# Designing a nanobody against a Flavobacterium MmpS family membrane protein

Target sequence: MKTTLKKIMFLLTLVFVTASCSSSDDNNEAEQVTKSRDVKYEITGNFTGELSAVYFDKGGNPLNEDVTSLPWTKQITVDAGVPGITFSSSGHGGVKDQTLTAKIYVGGEVVKESTAKANNDGIIVVTLAPYLFPR

Starting nanobody, numbered sequentially along the chain: EVQLVESGGGLVQPGGSLRLSCAASGGTFGAYYMGWFRQAPGKEREFVAAIHVLFNAPAYADSVKGRFTISADNSKNTAYLQMNSLKPEDTAVYYCAKANEDNKLDWGQGTLVTVSS

Computed backbone of the complex, before any changes:
Amino acid sequence: MKTTLKKIMFLLTLVFVTASCSSSDDNNEAEQVTKSRDVKYEITGNFTGELSAVYFDKGGNPLNEDVTSLPWTKQITVDAGVPGITFSSSGHGGVKDQTLTAKIYVGGEVVKESTAKANNDGIIVVTLAPYLFPR
Amino acid sequence: EVQLVESGGGLVQPGGSLRLSCAASGGTFGAYYMGWFRQAPGKEREFVAAIHVLFNAPAYADSVKGRFTISADNSKNTAYLQMNSLKPEDTAVYYCAKANEDNKLDWGQGTLVTVSS
Repeated sequence: MKTTLKKIMFLLTLVFVTASCSSSDDNNEAEQVTKSRDVKYEITGNFTGELSAVYFDKGGNPLNEDVTSLPWTKQITVDAGVPGITFSSSGHGGVKDQTLTAKIYVGGEVVKESTAKANNDGIIVVTLAPYLFPR
Repeated sequence: EVQLVESGGGLVQPGGSLRLSCAASGGTFGAYYMGWFRQAPGKEREFVAAIHVLFNAPAYADSVKGRFTISADNSKNTAYLQMNSLKPEDTAVYYCAKANEDNKLDWGQGTLVTVSS
């Protein structure tokens, strides 16, 4: 299982790297964005229950934080040795059909995004596939 | 199809301990959230504890903080709930849940925990 998860993250990195390498010689701005390590985690929406977020800090260590108001953001510059990042949010005590939208920005560009709705029990979970930094 | 199998429920005296397990099988890898919820007779289902498996990052309802511990074993696709210092008000059917790729929850069938003298 550990090996399978790491292989999945590695394969996603290879796909992104090859797609980025197809850029033209004239477009240094797009290349600079895909090489950026400036990350913003963002949660928006109207969920009114208790919320928390789990995310990787600049060193790749997990943090768990209460989300006391929306929108919620965290901005960091991720250390060079950290291969990837993601985050997730979950909550309870909300109202059915309330929403959360989670985004990861790298270099000011949205690289991952997901939306979730609270279920009949007022429970919500939003998850994102990991973002893997180019080598 | 994801299947969730809870085990470890039973009858225990106040102050006692139980350990619940939730084994996940089937479905696709990619959902990292697992949690425990409970429903007492005549009440709505309420949140107990959850863990983001990738982060190993737990969260707890206030009513169980310091008494219950959630953990996960990624190699077995299993989440655990260690319940210590059990009280009669912890009596409920405990349900395991796992988030799928659509950010919706899949549920187990539940395991009964009874805390009584």

All structures here are predictions, and every verdict on binding is computed from them rather than measured.

## Round 1

Is the Y33F, F55I variant predicted to bind more strongly than the starting baseline? No, more weakly, so the baseline stays. The binder's Tyr33 in CDR1 rests on target Ser90 and Val125, and its Phe55 in CDR2 covers target Val54, Phe56, Pro62 and Thr86. The replacements remove a hydroxyl and an aromatic ring, and the variant has no reliable pose to show which matters.

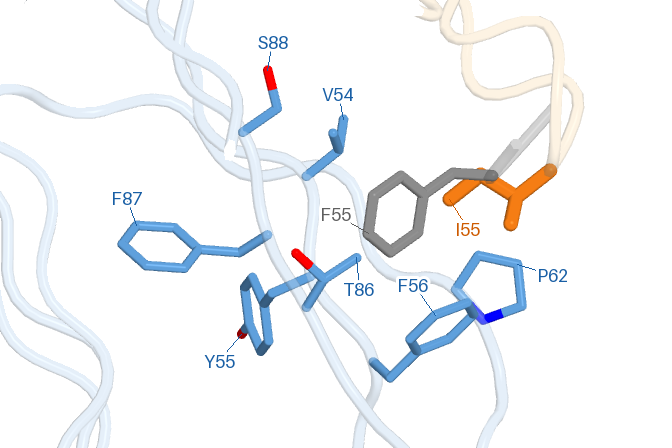
F55I overlaid on the baseline pose near target Val54, Phe56 and Thr86, with the old side chain gray, the new one orange and target residues blue. Only one of the repeated predictions is pictured each time, with dashes for its possible hydrogen bonds; the text goes by what most predictions agree on, which may be fewer bonds.

## Round 2

Do Y33F and L54M compromise predicted recognition of the target? Yes, and both are dropped. Met54 in CDR2 reaches target Pro130, where Leu54 has no lasting contact. However, Phe33 keeps only target Val125, the pose moves, and framework Phe47 leaves target His92. The lost hydroxyl may suit polar Ser90 better than a bare ring does.

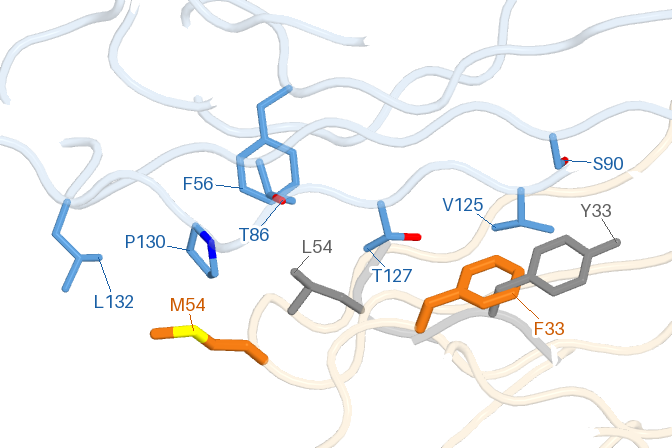
Y33F and L54M with target Ser90, Val125 and Pro130.

## Round 3

How does the H52L, F55I, A59G variant stack up on predicted binding? Ahead, and it becomes the baseline. All three replacements lie in CDR2. His52 only grazes target Ser88, whereas Leu52 nestles against Val54, Phe87 and Ser88, plausibly a better home for a nonpolar side chain. Ile55 retains target Phe56 and Thr86, and Gly59, like Ala59, makes only glancing contact.

The binder also repositions. Its Glu46 meets target His92, and the backbones of Phe47 and Tyr60 hydrogen-bond to target His92 and Asn64, respectively, while Arg45 gives up its salt bridge to target Asp121. No single replacement can claim the gain.

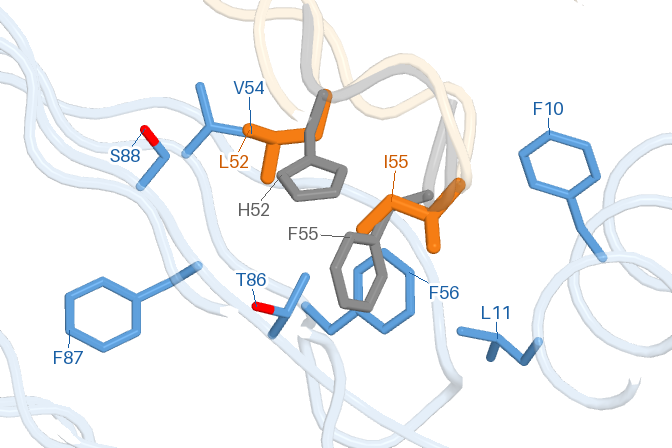
F55I and H52L near target Val54, Phe56, Phe87 and Ser88, with the old binder overlaid on the new pose.

## Round 4

Do A50F, L54F and L105Y improve predicted binding? No, they are a large regression and are discarded. Binder Ala50 and Leu54 in CDR2 have no persistent target contact, while Leu105 in CDR3 leans on target Val125. The added rings may crowd the binder or the interface, but no trustworthy pose emerges to confirm this.

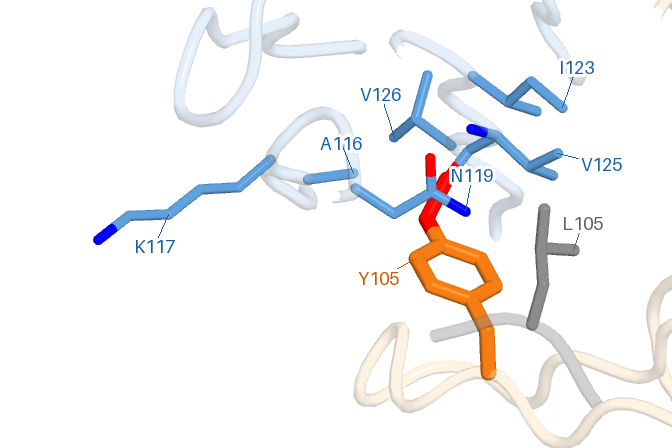
L105Y with target Ile123 and Val125.

## Round 5

What do Y33W and L54G do to predicted affinity? It falls sharply, and the baseline holds. Binder Tyr33 now hydrogen-bonds to target Ser90 and lies against Ser90, Val125 and Thr127. Tryptophan cannot place a hydroxyl there, and glycine may loosen CDR2, though the variant's placement is too uncertain to tell.

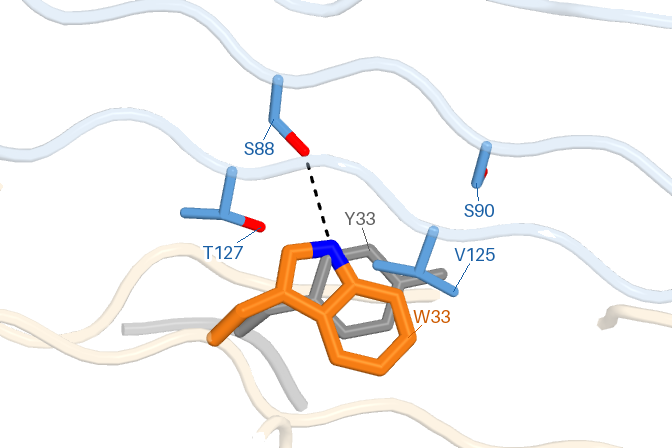
Y33W with target Ser90, Val125 and Thr127.

## Round 6

With G59A and N100D, would the binder be expected to hold on more firmly? No, less firmly, so neither is kept. Ala59 presses on target Val54 and Asn64, which Gly59 only brushes, and Asp100 in CDR3 gains a backbone hydrogen bond to target Thr127. Yet binder Tyr33 loses target Ser90 entirely, and Phe47 loses its hydrogen bond to target His92. The new contacts apparently do not repay those losses.

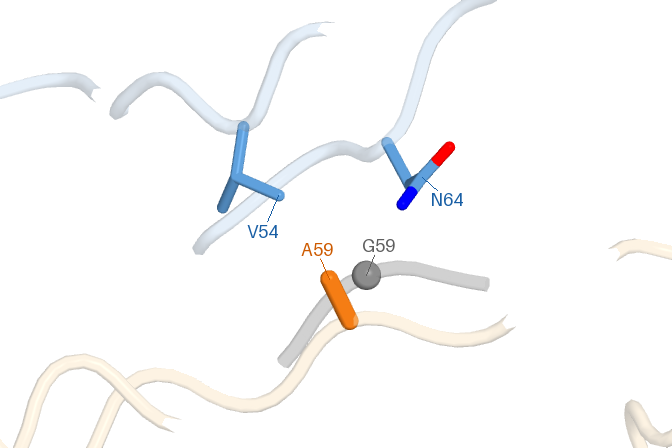
G59A with target Val54 and Asn64.

## Round 7

Is the P58V, A99F, L105T variant a stronger predicted binder? No, it is much weaker and is set aside. Val58 in CDR2 trades contact with target Pro62 for a backbone hydrogen bond to Asn64. In CDR3, Phe99 covers target Ile123 and Val125, while Thr105 exchanges Val125 for a hydrogen bond to Asn119. The pose moves, costing binder Tyr33 its contact with target Thr127, Glu46 its contact with His92, and Phe47 its hydrogen bond there. Local gains seem to come at the expense of the overall fit.

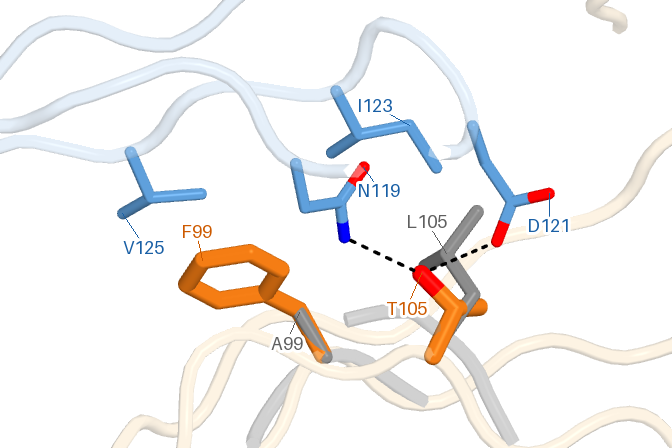
L105T and A99F near target Asn119, Ile123 and Val125, with the old binder overlaid on the new pose.

## Round 8

Do G59V and L105M compromise predicted recognition? Yes, severely, and the baseline stands. Valine adds branched bulk where binder Gly59 skims target Val54 and Asn64, and methionine puts a more flexible chain where Leu105 meets target Val125. Either could disturb the fit, and the model finds no convincing pose.

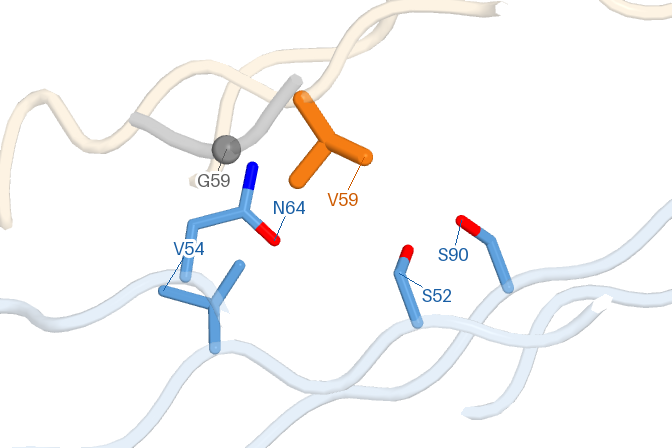
G59V with target Val54 and Asn64.

## Round 9

Where do Y33V and I55L leave predicted binding? Far behind the baseline, so both are dropped. Valine lacks the reach and hydroxyl that binder Tyr33 uses at target Ser90. Leucine changes the branching of Ile55, which sits against target Phe56 and Thr86. The first change looks more drastic, but the complex is too uncertain to assign blame.

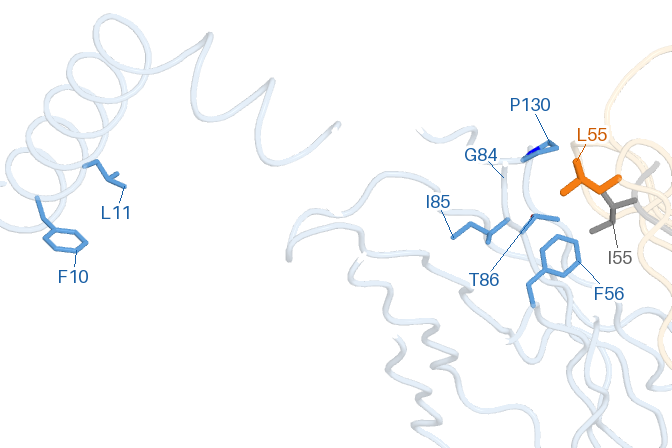
I55L with target Phe56 and Thr86.

## Round 10

Are I55F and L105F a predicted improvement? No, they are a major regression, and the baseline remains. Rings replace the binder's aliphatic contacts with target Phe56 and Thr86 at position 55 and with Val125 at position 105, and no dependable pose results. The starting design accommodates Phe55, so suspicion leans toward Phe105.

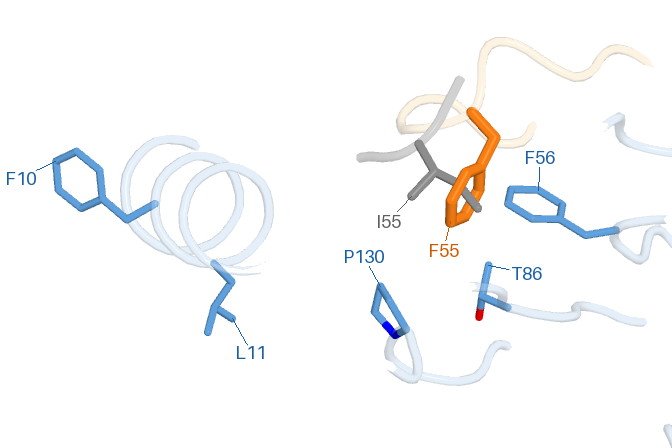
I55F with target Phe56 and Thr86.

## Round 11

How do V53L and N103K affect predicted affinity? It drops steeply, and neither is retained. Binder Val53 in CDR2 has no regular target contact. Asn103 in CDR3, however, hydrogen-bonds to target Ser114 and Thr127 and to the backbone of Thr115 and Thr127, while nestling against Ala116 and Val126. Long, charged lysine probably cannot reproduce this network, although the variant's pose is unresolved.

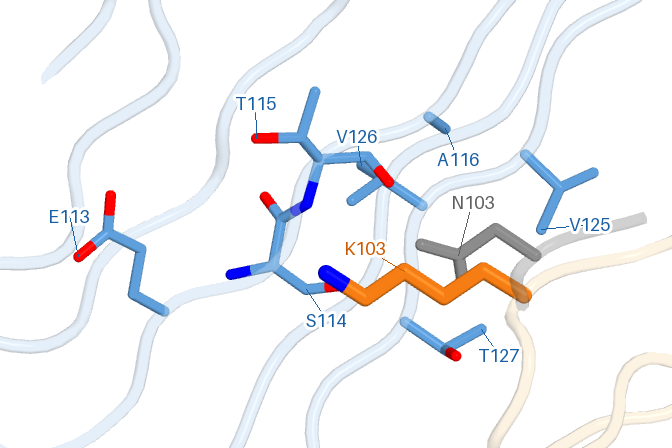
N103K overlaid on the baseline pose near target Ser114, Thr115 and Thr127.

## Round 12

Would Y33V, L54S and G59S be expected to tighten the binder's grip? No, they loosen it greatly and are discarded. Binder position 33 again loses the ring and hydroxyl serving target Ser90, Val125 and Thr127, while CDR2 gains polar side chains. Without a credible pose, these effects cannot be separated.

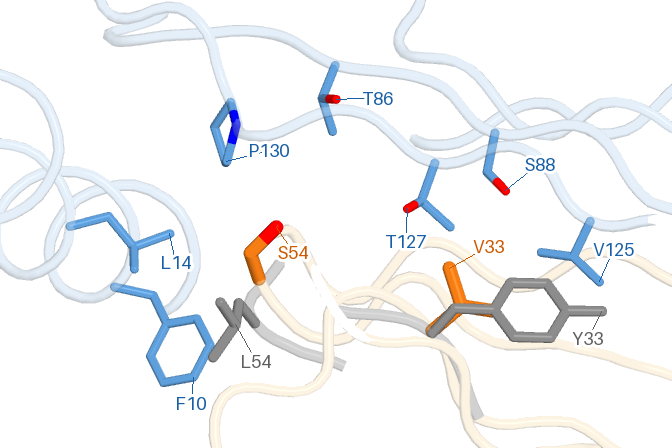
Y33V and L54S overlaid on the baseline pose near target Thr86, Val125 and Thr127.

## Round 13

Is the Y33L, L54R, L105Q variant predicted to bind more strongly? No, far more weakly, leaving the baseline unchanged. Leu33 cannot supply the hydrogen bond to target Ser90, Arg54 adds charge to CDR2, and Gln105 offers a polar group to nonpolar target Val125. Each is a plausible cost, but no clear binding arrangement emerges.

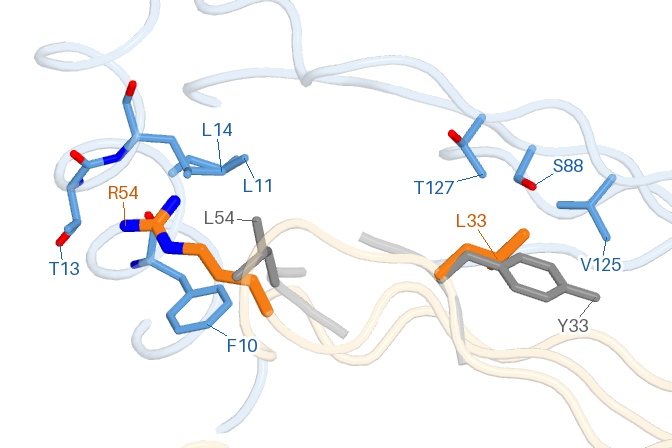
Y33L and L54R overlaid on the baseline pose near target Ser88, Val125 and Thr127.

## Round 14

Do L54S, I55L and G59N compromise predicted recognition? Yes, badly, so none is kept. Of the original binder residues, only Ile55 sits firmly on the target, at Phe56 and Thr86. The variant cannot be placed with confidence even with Tyr33 and Asn103 intact, suggesting that CDR2 itself is sensitive to change.

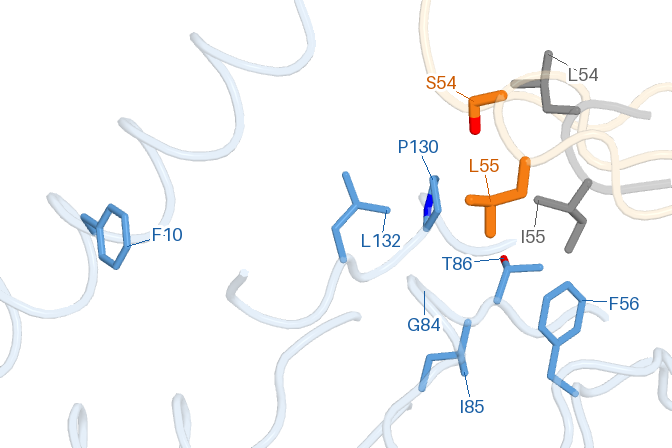
I55L and L54S with target Phe56, Thr86 and Pro130.

## Round 15

How does the L52I, N56K, N103T variant compare on predicted binding? It falls far behind, and the baseline stays. Ile52 reshapes the side chain lying on target Val54, Phe87 and Ser88, and Lys56 adds charge where the binder grazes target Pro62. Thr103 is polar but lacks asparagine's amide. Any of these might explain why no reliable pose forms.

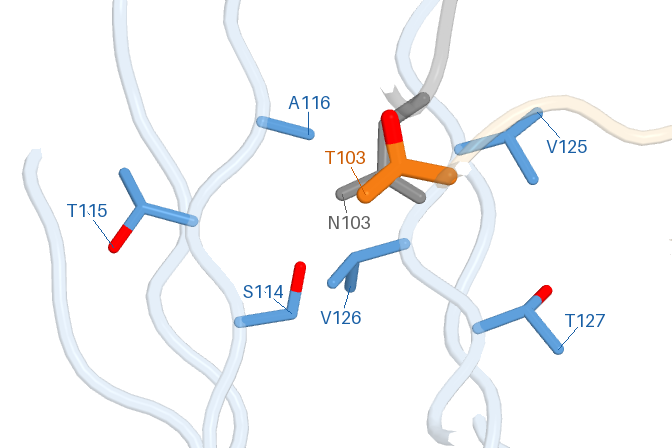
N103T with target Ser114, Thr115 and Thr127.

## Round 16

Do A57M and N103I improve predicted binding? No, they are a large step backward and are dropped. Methionine enlarges Ala57 in CDR2, which only skims target Val54, Phe56 and Pro62. Isoleucine's side chain cannot form any of binder Asn103's hydrogen bonds. That is a likely cost, though the variant's position on the target is uncertain.

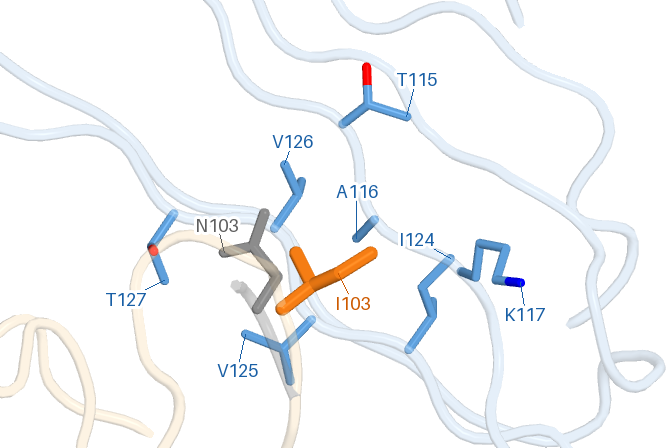
N103I overlaid on the baseline pose near target Thr115, Ala116 and Thr127.

## Round 17

What is the effect of L54I and I55F on predicted affinity? It rises greatly, and this variant becomes the baseline. Binder Phe55 keeps target Phe56 and Thr86 and extends to Ile85 and Pro130, a largely nonpolar patch suited to a broad ring. Binder Ala57 also settles on target Phe56, while Pro58 leaves Pro62. Ile54, like Leu54, has no stable target contact but may help shape the loop. The gain belongs to the pair, and it strengthens the suspicion of Phe105 in round 10.

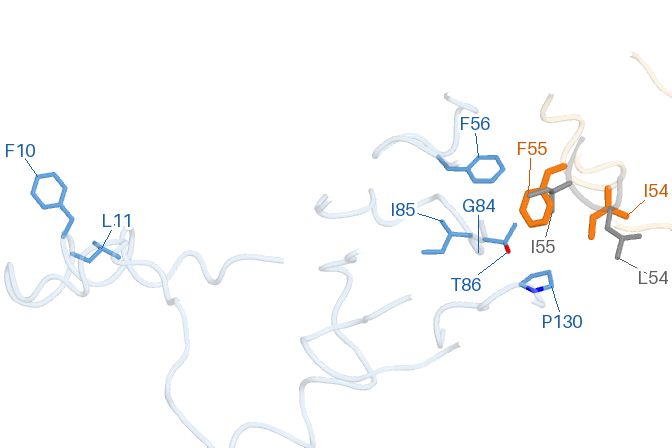
I55F and L54I with target Phe56, Ile85, Thr86 and Pro130.

## Round 18

With Y32F, I54V and N103D, would the binder be expected to hold on more firmly? No, much less firmly, so the baseline stands. Phe32 in CDR1 adds target Ala129 to its Pro130 contact, Val54 reaches Pro130, and binder Leu52, Phe55 and Pro58 gain neighbors. But Asp103 keeps only target Ser114 and Ala116, losing Thr115, Val126 and Thr127, and binder Phe47 no longer rests on target His92. Aspartate lacks asparagine's side-chain hydrogen-bond donor, which plausibly explains the broken network.

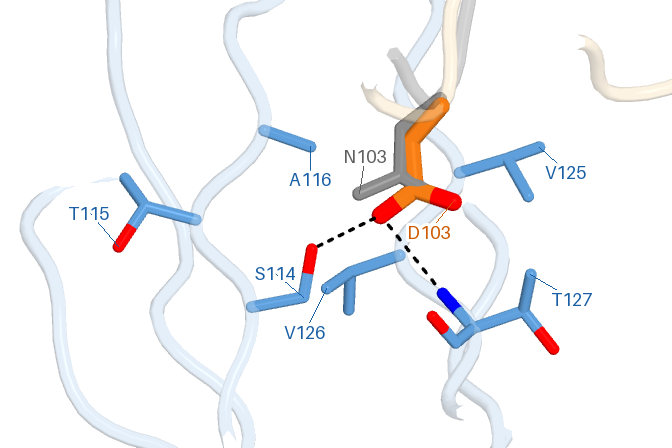
N103D with target Ser114, Thr115, Ala116 and Thr127.

## What this target wants from a binder

The best design comes from round 17 and is predicted to bind far better than the start, with a confidently modelled interface. It carries H52L, L54I and A59G, with Phe55 restored.

Final sequence: EVQLVESGGGLVQPGGSLRLSCAASGGTFGAYYMGWFRQAPGKEREFVAAILVIFNAPGYADSVKGRFTISADNSKNTAYLQMNSLKPEDTAVYYCAKANEDNKLDWGQGTLVTVSS

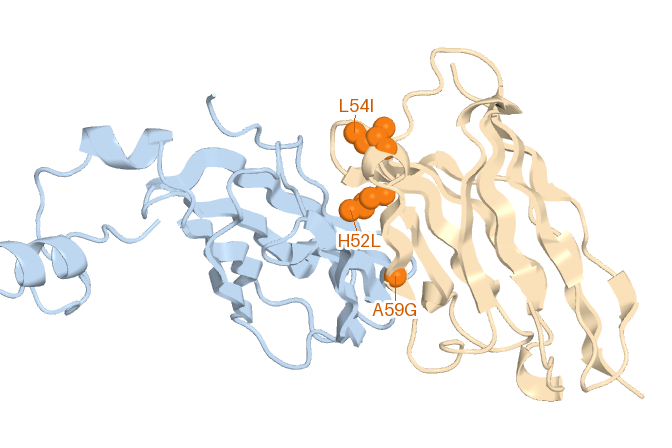
The final complex, with the target pale blue, the binder pale orange and side chains that differ from the start as orange spheres.

The predictions favor tyrosine at binder position 33, offering a hydroxyl to target Ser90 and a ring to Val125 and Thr127. They favor asparagine at 103, whose compact amide suits target Ser114, Thr115 and Thr127, and leucine at 105 against target Val125. In CDR2, they favor Leu52 against target Val54 and Ser88, Phe55 across target Phe56, Ile85, Thr86 and Pro130, Ile54 beside it, and little bulk at 57 and 59.

The framework also carries the modelled interface. Binder Phe37, Arg45 and Trp107 gather on target Ile123, Glu46 and Phe47 hold His92, Tyr60's backbone bonds to Asn64, and Lys65 forms a salt bridge with Asp66.

The predictions argue against replacing binder Tyr33, Asn103 or Leu105, enlarging Gly59, or gaining contacts at the expense of target Ser90 and His92. Because the replacements always come in groups, these preferences are inferences from recurring patterns.